The starting design is a nanobody directed at a SnoaL-like domain-containing protein from Actinomycetes.

Target: MARLERVEAELALQRLAHNYCVAADGRDLPLWRSVWASEAVWETSADPDYIFTGIDAICVAVQRQWETFPVMQHGTVNQVLDIGSGSATGRCDVIIHVQLPDGGWITGGGTYEDRYERSDSGWRIGRRRVTAAFDLGPLSEVRP

Starting nanobody: EVQLVESGGGLVQAGGSLRLSCVASGIKLSNFLLAWYRQPPGNERDWVATILRRRKNYADSVKGRFTVSRDNAKNTLYLQMNSLEPEDTATYYCWDYPKHIWGQGTLVTVSS

Residues are numbered sequentially along each chain, not by an antibody scheme. All structures and binding changes described here are computational predictions, unconfirmed by measurement.

In CDR3, W95 and Y97 rest against target T68, with Y97 also reaching F69, while H100 meets R64 and E67 of the same helix. Binder P98 and S30 (CDR1) engage target loop residue Y50, and binder K99 forms a salt bridge with neighboring D49. In CDR2, R53 pairs with target D135, and N57 hydrogen-bonds to target D102, which framework W47 also contacts. Each round mutates the best design so far, called the parent sequence.

In round 1, the Y97H variant is predicted to bind the target worse than the parent sequence. Tyrosine lies against target T68 and F69, whereas histidine yields no reliable binding arrangement. The smaller, more polar ring may cover this patch less well, and Y97 stays.

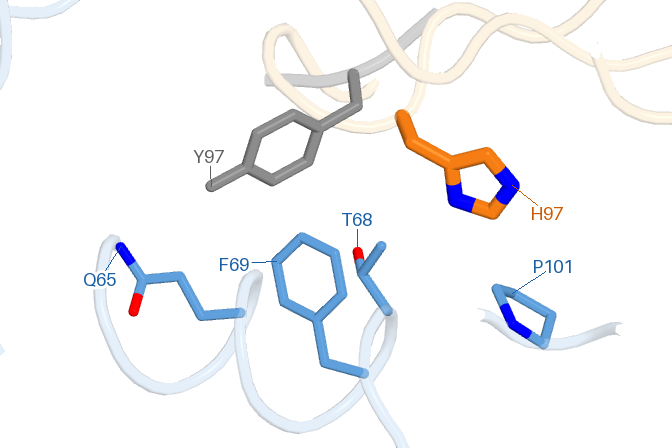
Y97H beside target T68, F69 and P101, with the old side chain in gray, the new one in orange and target residues in blue. The close-ups each come from a single predicted structure, whose polar contacts are dashed; a bond that most other predictions lack is treated as absent in the text.

In round 2, H100R loses to the parent sequence on predicted affinity. Histidine contacts target R64 and E67, but the arginine variant cannot be placed with confidence. Its bulky charged group may fit poorly beside R64, and H100 is retained.

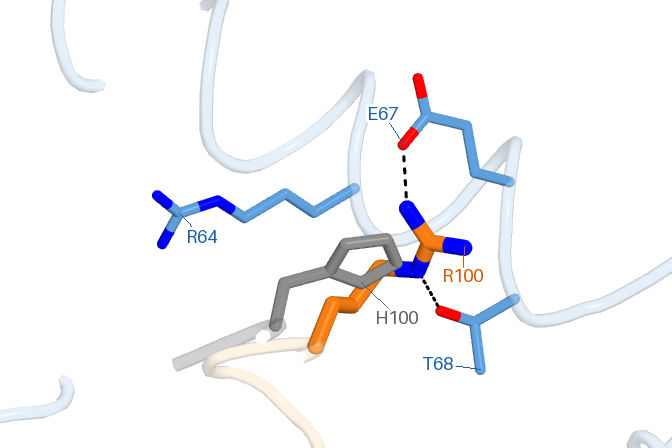
H100R with target R64, E67 and T68.

Round 3 assesses R55Y, which is predicted to outperform the parent sequence by a wide margin. This CDR2 arginine only grazes target P138, whereas tyrosine nestles against L100, D102, G104 and I106 and hydrogen-bonds to D102. A ring with a hydroxyl plausibly suits this nonpolar surface with its acidic edge. The nanobody also shifts: its T50 gains a hydrogen bond to target D102, Y97 trades target F69 for P101, and W95 leaves target T68. R55Y is carried forward.

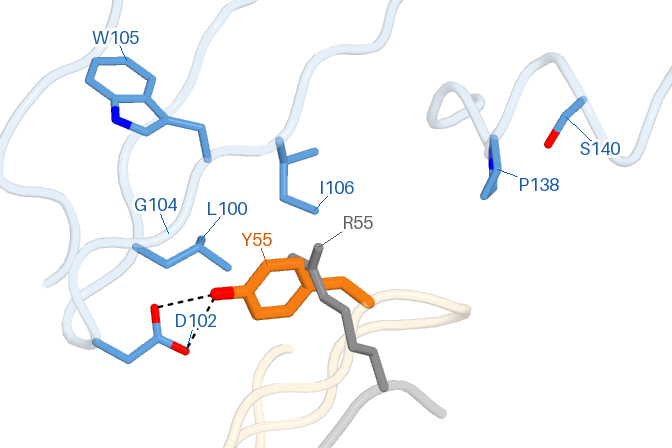
R55Y with target L100, D102, G104, I106 and P138.

In round 4, P98F has a higher computed affinity than the parent sequence. Proline contacts target Y50, while phenylalanine reaches both Y50 and F52, and its backbone hydrogen-bonds to target R64. The gain probably reflects fuller contact with these aromatic residues, perhaps helped by the backbone bond. P98F joins the parent sequence.

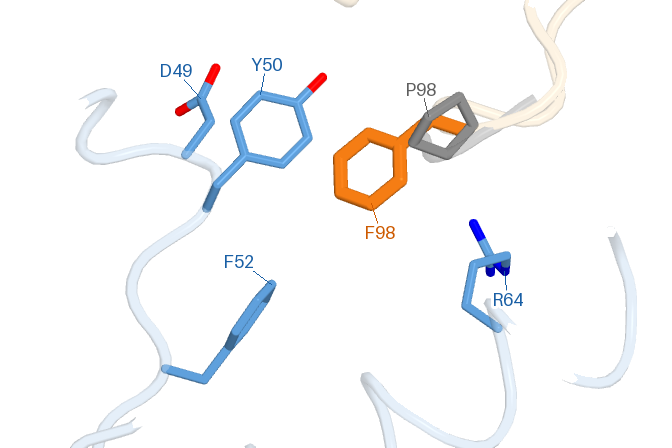
P98F with target Y50, F52 and R64.

The round 5 variant combines K28S and H100K and is predicted to be neither stronger nor weaker than the parent sequence. Position 28 in CDR1 remains at the fringe of the interface, near target D47. K100 exchanges histidine's contact with target R64 for a salt bridge to E67, and binder F98 gains contact with R64, but binder K99 loses its bridge to target D49. The two bridges may offset each other, and neither mutation is kept.

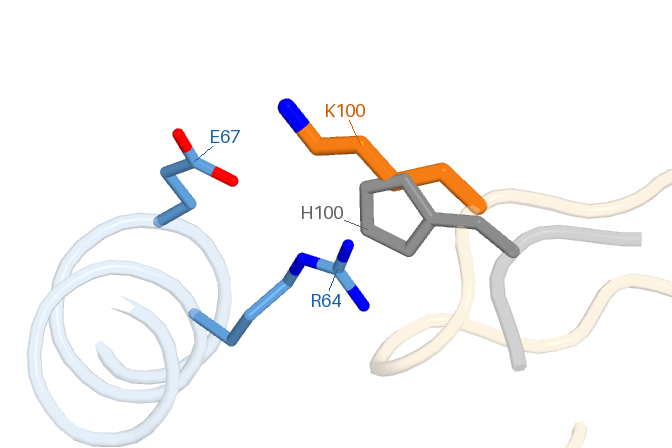
H100K with target R64 and E67.

In round 6, T50D is expected to be a much weaker binder than the parent sequence. The CDR2 threonine hydrogen-bonds to target D102, and with aspartate the model finds no dependable complex. Replacing a hydroxyl with a carboxylate next to another carboxylate is a likely cause. T50 stays.

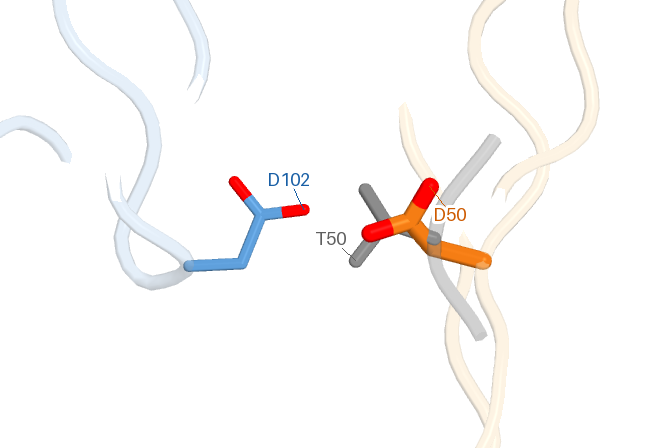
T50D with target D102.

In round 7, the R53H variant is predicted to bind about as well as the parent sequence. Arginine's salt bridge with target D135 gives way to simple contact from the histidine ring, suggesting that the charge pair adds little over such contact. R53 is retained.

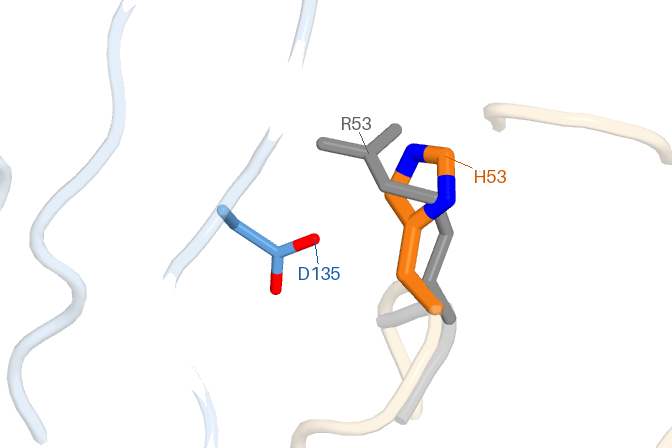
R53H with target D135.

In round 8, T50R loses heavily to the parent sequence on computed affinity. Arginine could in principle pair with target D102, to which threonine hydrogen-bonds, yet no credible binding mode emerges. Since both charges fare badly, the site seems to need a small neutral side chain, and T50 remains.

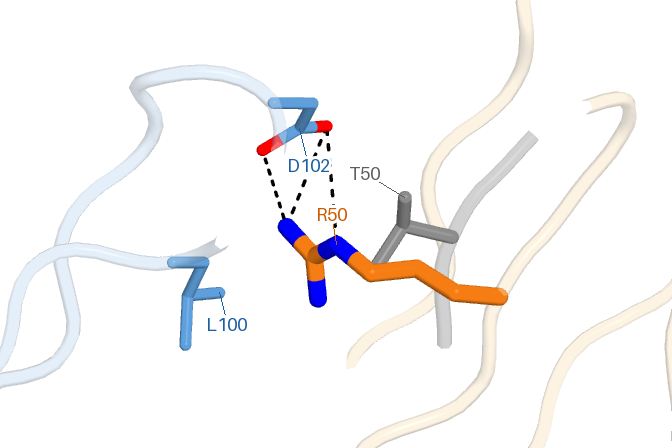
T50R with target L100 and D102.

Round 9 assesses F98Y, which is predicted to perform like the parent sequence. Tyrosine preserves the contacts with target Y50 and F52 and the backbone bond to R64. It adds a hydrogen bond to the backbone of target D49, while binder L52 loses contact with target I106. The shared aromatic ring appears to be what matters, and F98 stays.

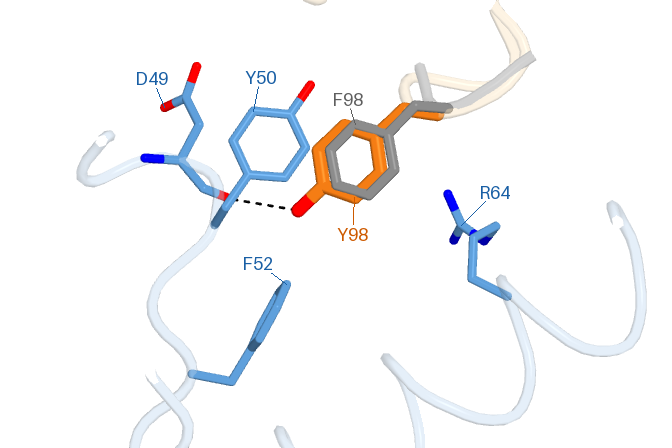
F98Y with target D49, Y50, F52 and R64.

In round 10, R53Y has a modelled affinity similar to that of the parent sequence. Like histidine, tyrosine leans against target D135 without arginine's salt bridge, so this position appears not to require a charge. The mutation is not adopted.

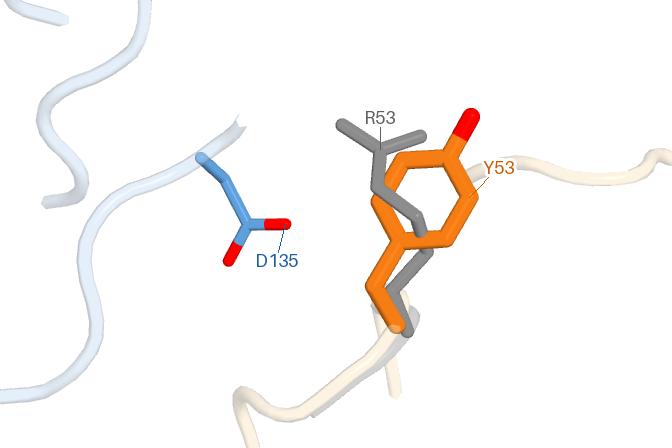
R53Y with target D135.

The round 11 variant, N57F, is predicted to be far weaker than the parent sequence. Phenylalanine contacts target L100, D102 and P138 but cannot make asparagine's hydrogen bond to D102. Binder T50 also loses its bond to D102, and L52 leaves target I106. Binder L33 moves from target P101 to F69, and Y55 gains a backbone partner in target G137. The new contacts apparently cannot make up for stripping D102 of two polar partners, and N57 stays.

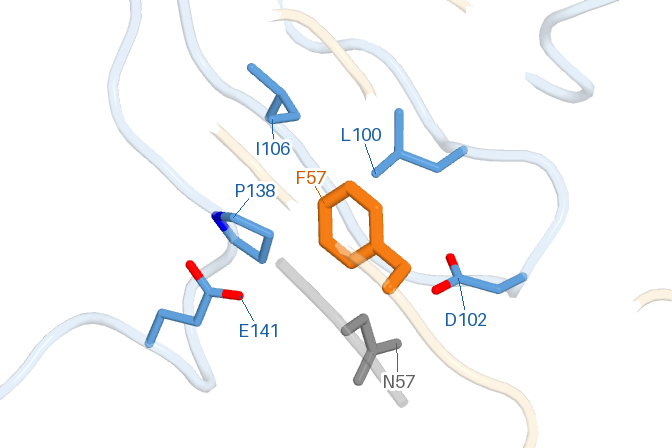
N57F with target L100, D102, I106 and P138.

In round 12, F32G with K99R is expected to be a stronger binder than the parent sequence. Glycine largely gives up phenylalanine's contact with target Y50, but adjacent binder N31 now lies against Y50 and hydrogen-bonds to target D47. R99 keeps the salt bridge to target D49 and adds close contact with it, and binder F98 gains target T68. Removing the CDR1 ring may let N31 approach, although the two mutations' contributions cannot be separated. Both are carried forward.

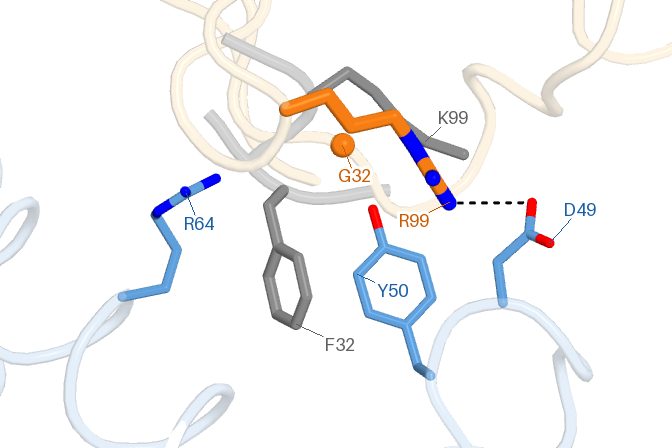
K99R and F32G with target D49, Y50 and R64.

In round 13, the variant carrying K28F and N57D is predicted to bind far worse than the parent sequence. Position 28 goes from brushing target D49 to bonding with it through the backbone, and binder R99 gains a hydrogen bond to target Y50. However, D57 replaces asparagine's hydrogen bond to target D102 with a nearby like charge. Repulsion is a plausible cause, though it is not tested alone, and both mutations are dropped.

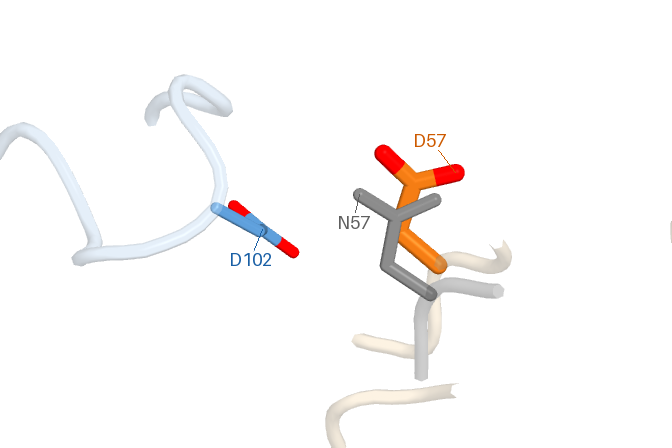
N57D with target D102.

In round 14, N57I loses to the parent sequence by a large margin in predicted affinity. Isoleucine only skims target D102 and G104, forfeiting asparagine's hydrogen bond. Binder Y55 also disengages from D102, and N31 loses its backbone bond to target Y50. Binder L33 and H100 gain contacts along the target helix, apparently too little to compensate. Every replacement of N57 removes its bond to D102, which points to that bond's importance, and N57 is kept.

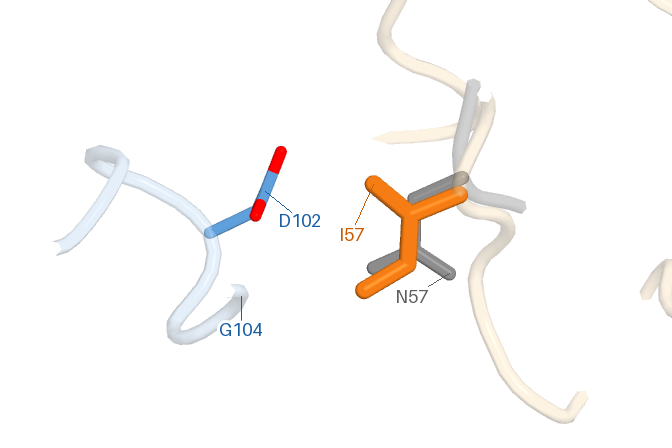
N57I with target D102 and G104.

Round 15 assesses G32P with F98L, and the variant is predicted to underperform the parent sequence. Proline, like glycine, scarcely meets target Y50, and leucine retains phenylalanine's contacts with target Y50, T68, F69 and R64. Binder N31 loses its hydrogen bonds to target D47 and Y50, while R99 picks up both partners. Proline may constrain CDR1, or leucine may fill its site less well than a ring. Neither is kept.

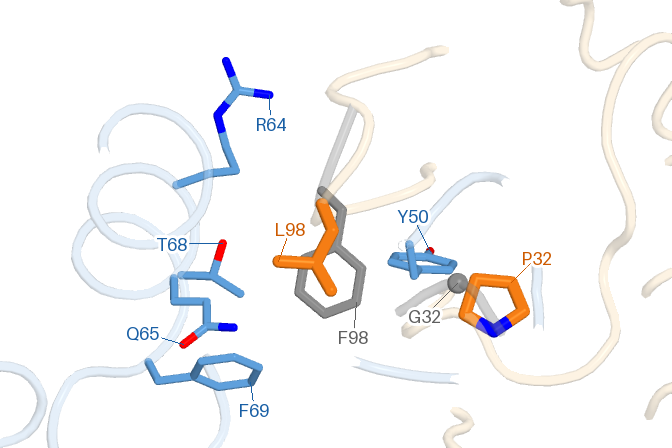
F98L and G32P with target Y50, R64, T68 and F69.

In round 16, L33F has a lower computed affinity than the parent sequence. The CDR1 leucine contacts target P101, and phenylalanine adds T68, F69 and L100, with further small gains at binder R53 and R99. The contacts do not explain the decline, and L33 stays.

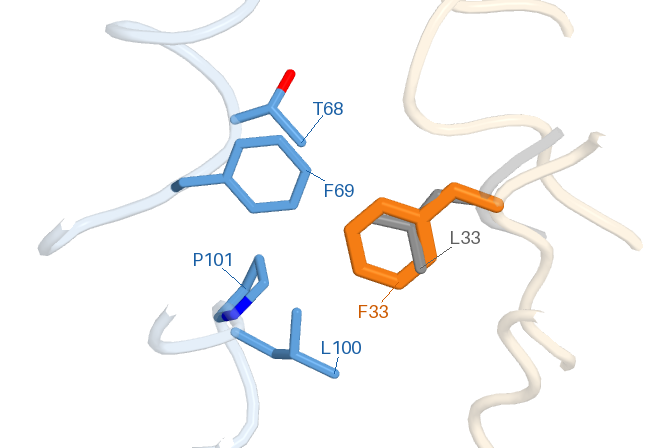
L33F with target T68, F69, L100 and P101.

The best design overall is the round 12 variant, which carries F32G, R55Y, P98F and K99R. It is predicted to bind far better than the starting design, with a confidently modelled interface.

Final nanobody: EVQLVESGGGLVQAGGSLRLSCVASGIKLSNGLLAWYRQPPGNERDWVATILRRYKNYADSVKGRFTVSRDNAKNTLYLQMNSLEPEDTATYYCWDYFRHIWGQGTLVTVSS

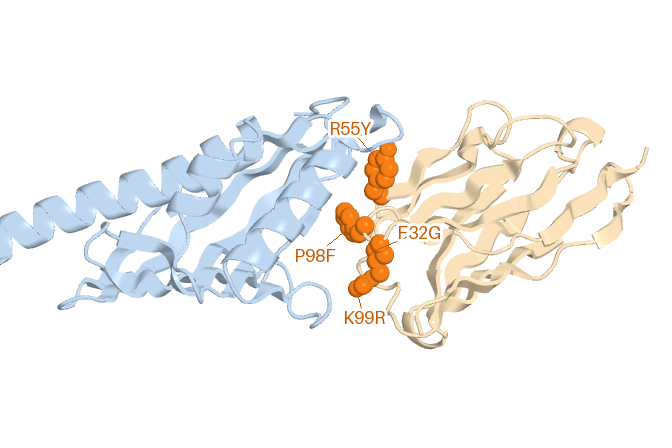
The final complex, with the target in pale blue, the nanobody in pale orange and side chains that differ from the start as orange spheres.

The predictions favor a binder that surrounds target D102 with neutral hydrogen-bonding side chains: threonine at binder position 50, asparagine at 57 and tyrosine at 55, whose ring also covers target L100 and I106. They favor a second anchor at binder position 98, where phenylalanine or tyrosine meets target Y50. Nearby, the pairing of G32 and R99 is preferred, with binder N31 bonded to target D47 and R99 bridging to D49. Binder Y97 and L33 are best left against target P101, and histidine is preferred to arginine at binder position 100, whereas position 53 accepts arginine, histidine or tyrosine. The predictions argue most strongly against either charge at binder position 50 and against hydrophobic, and probably acidic, side chains at 57. Extra contacts, as with L33F and N57F, do not by themselves raise predicted affinity.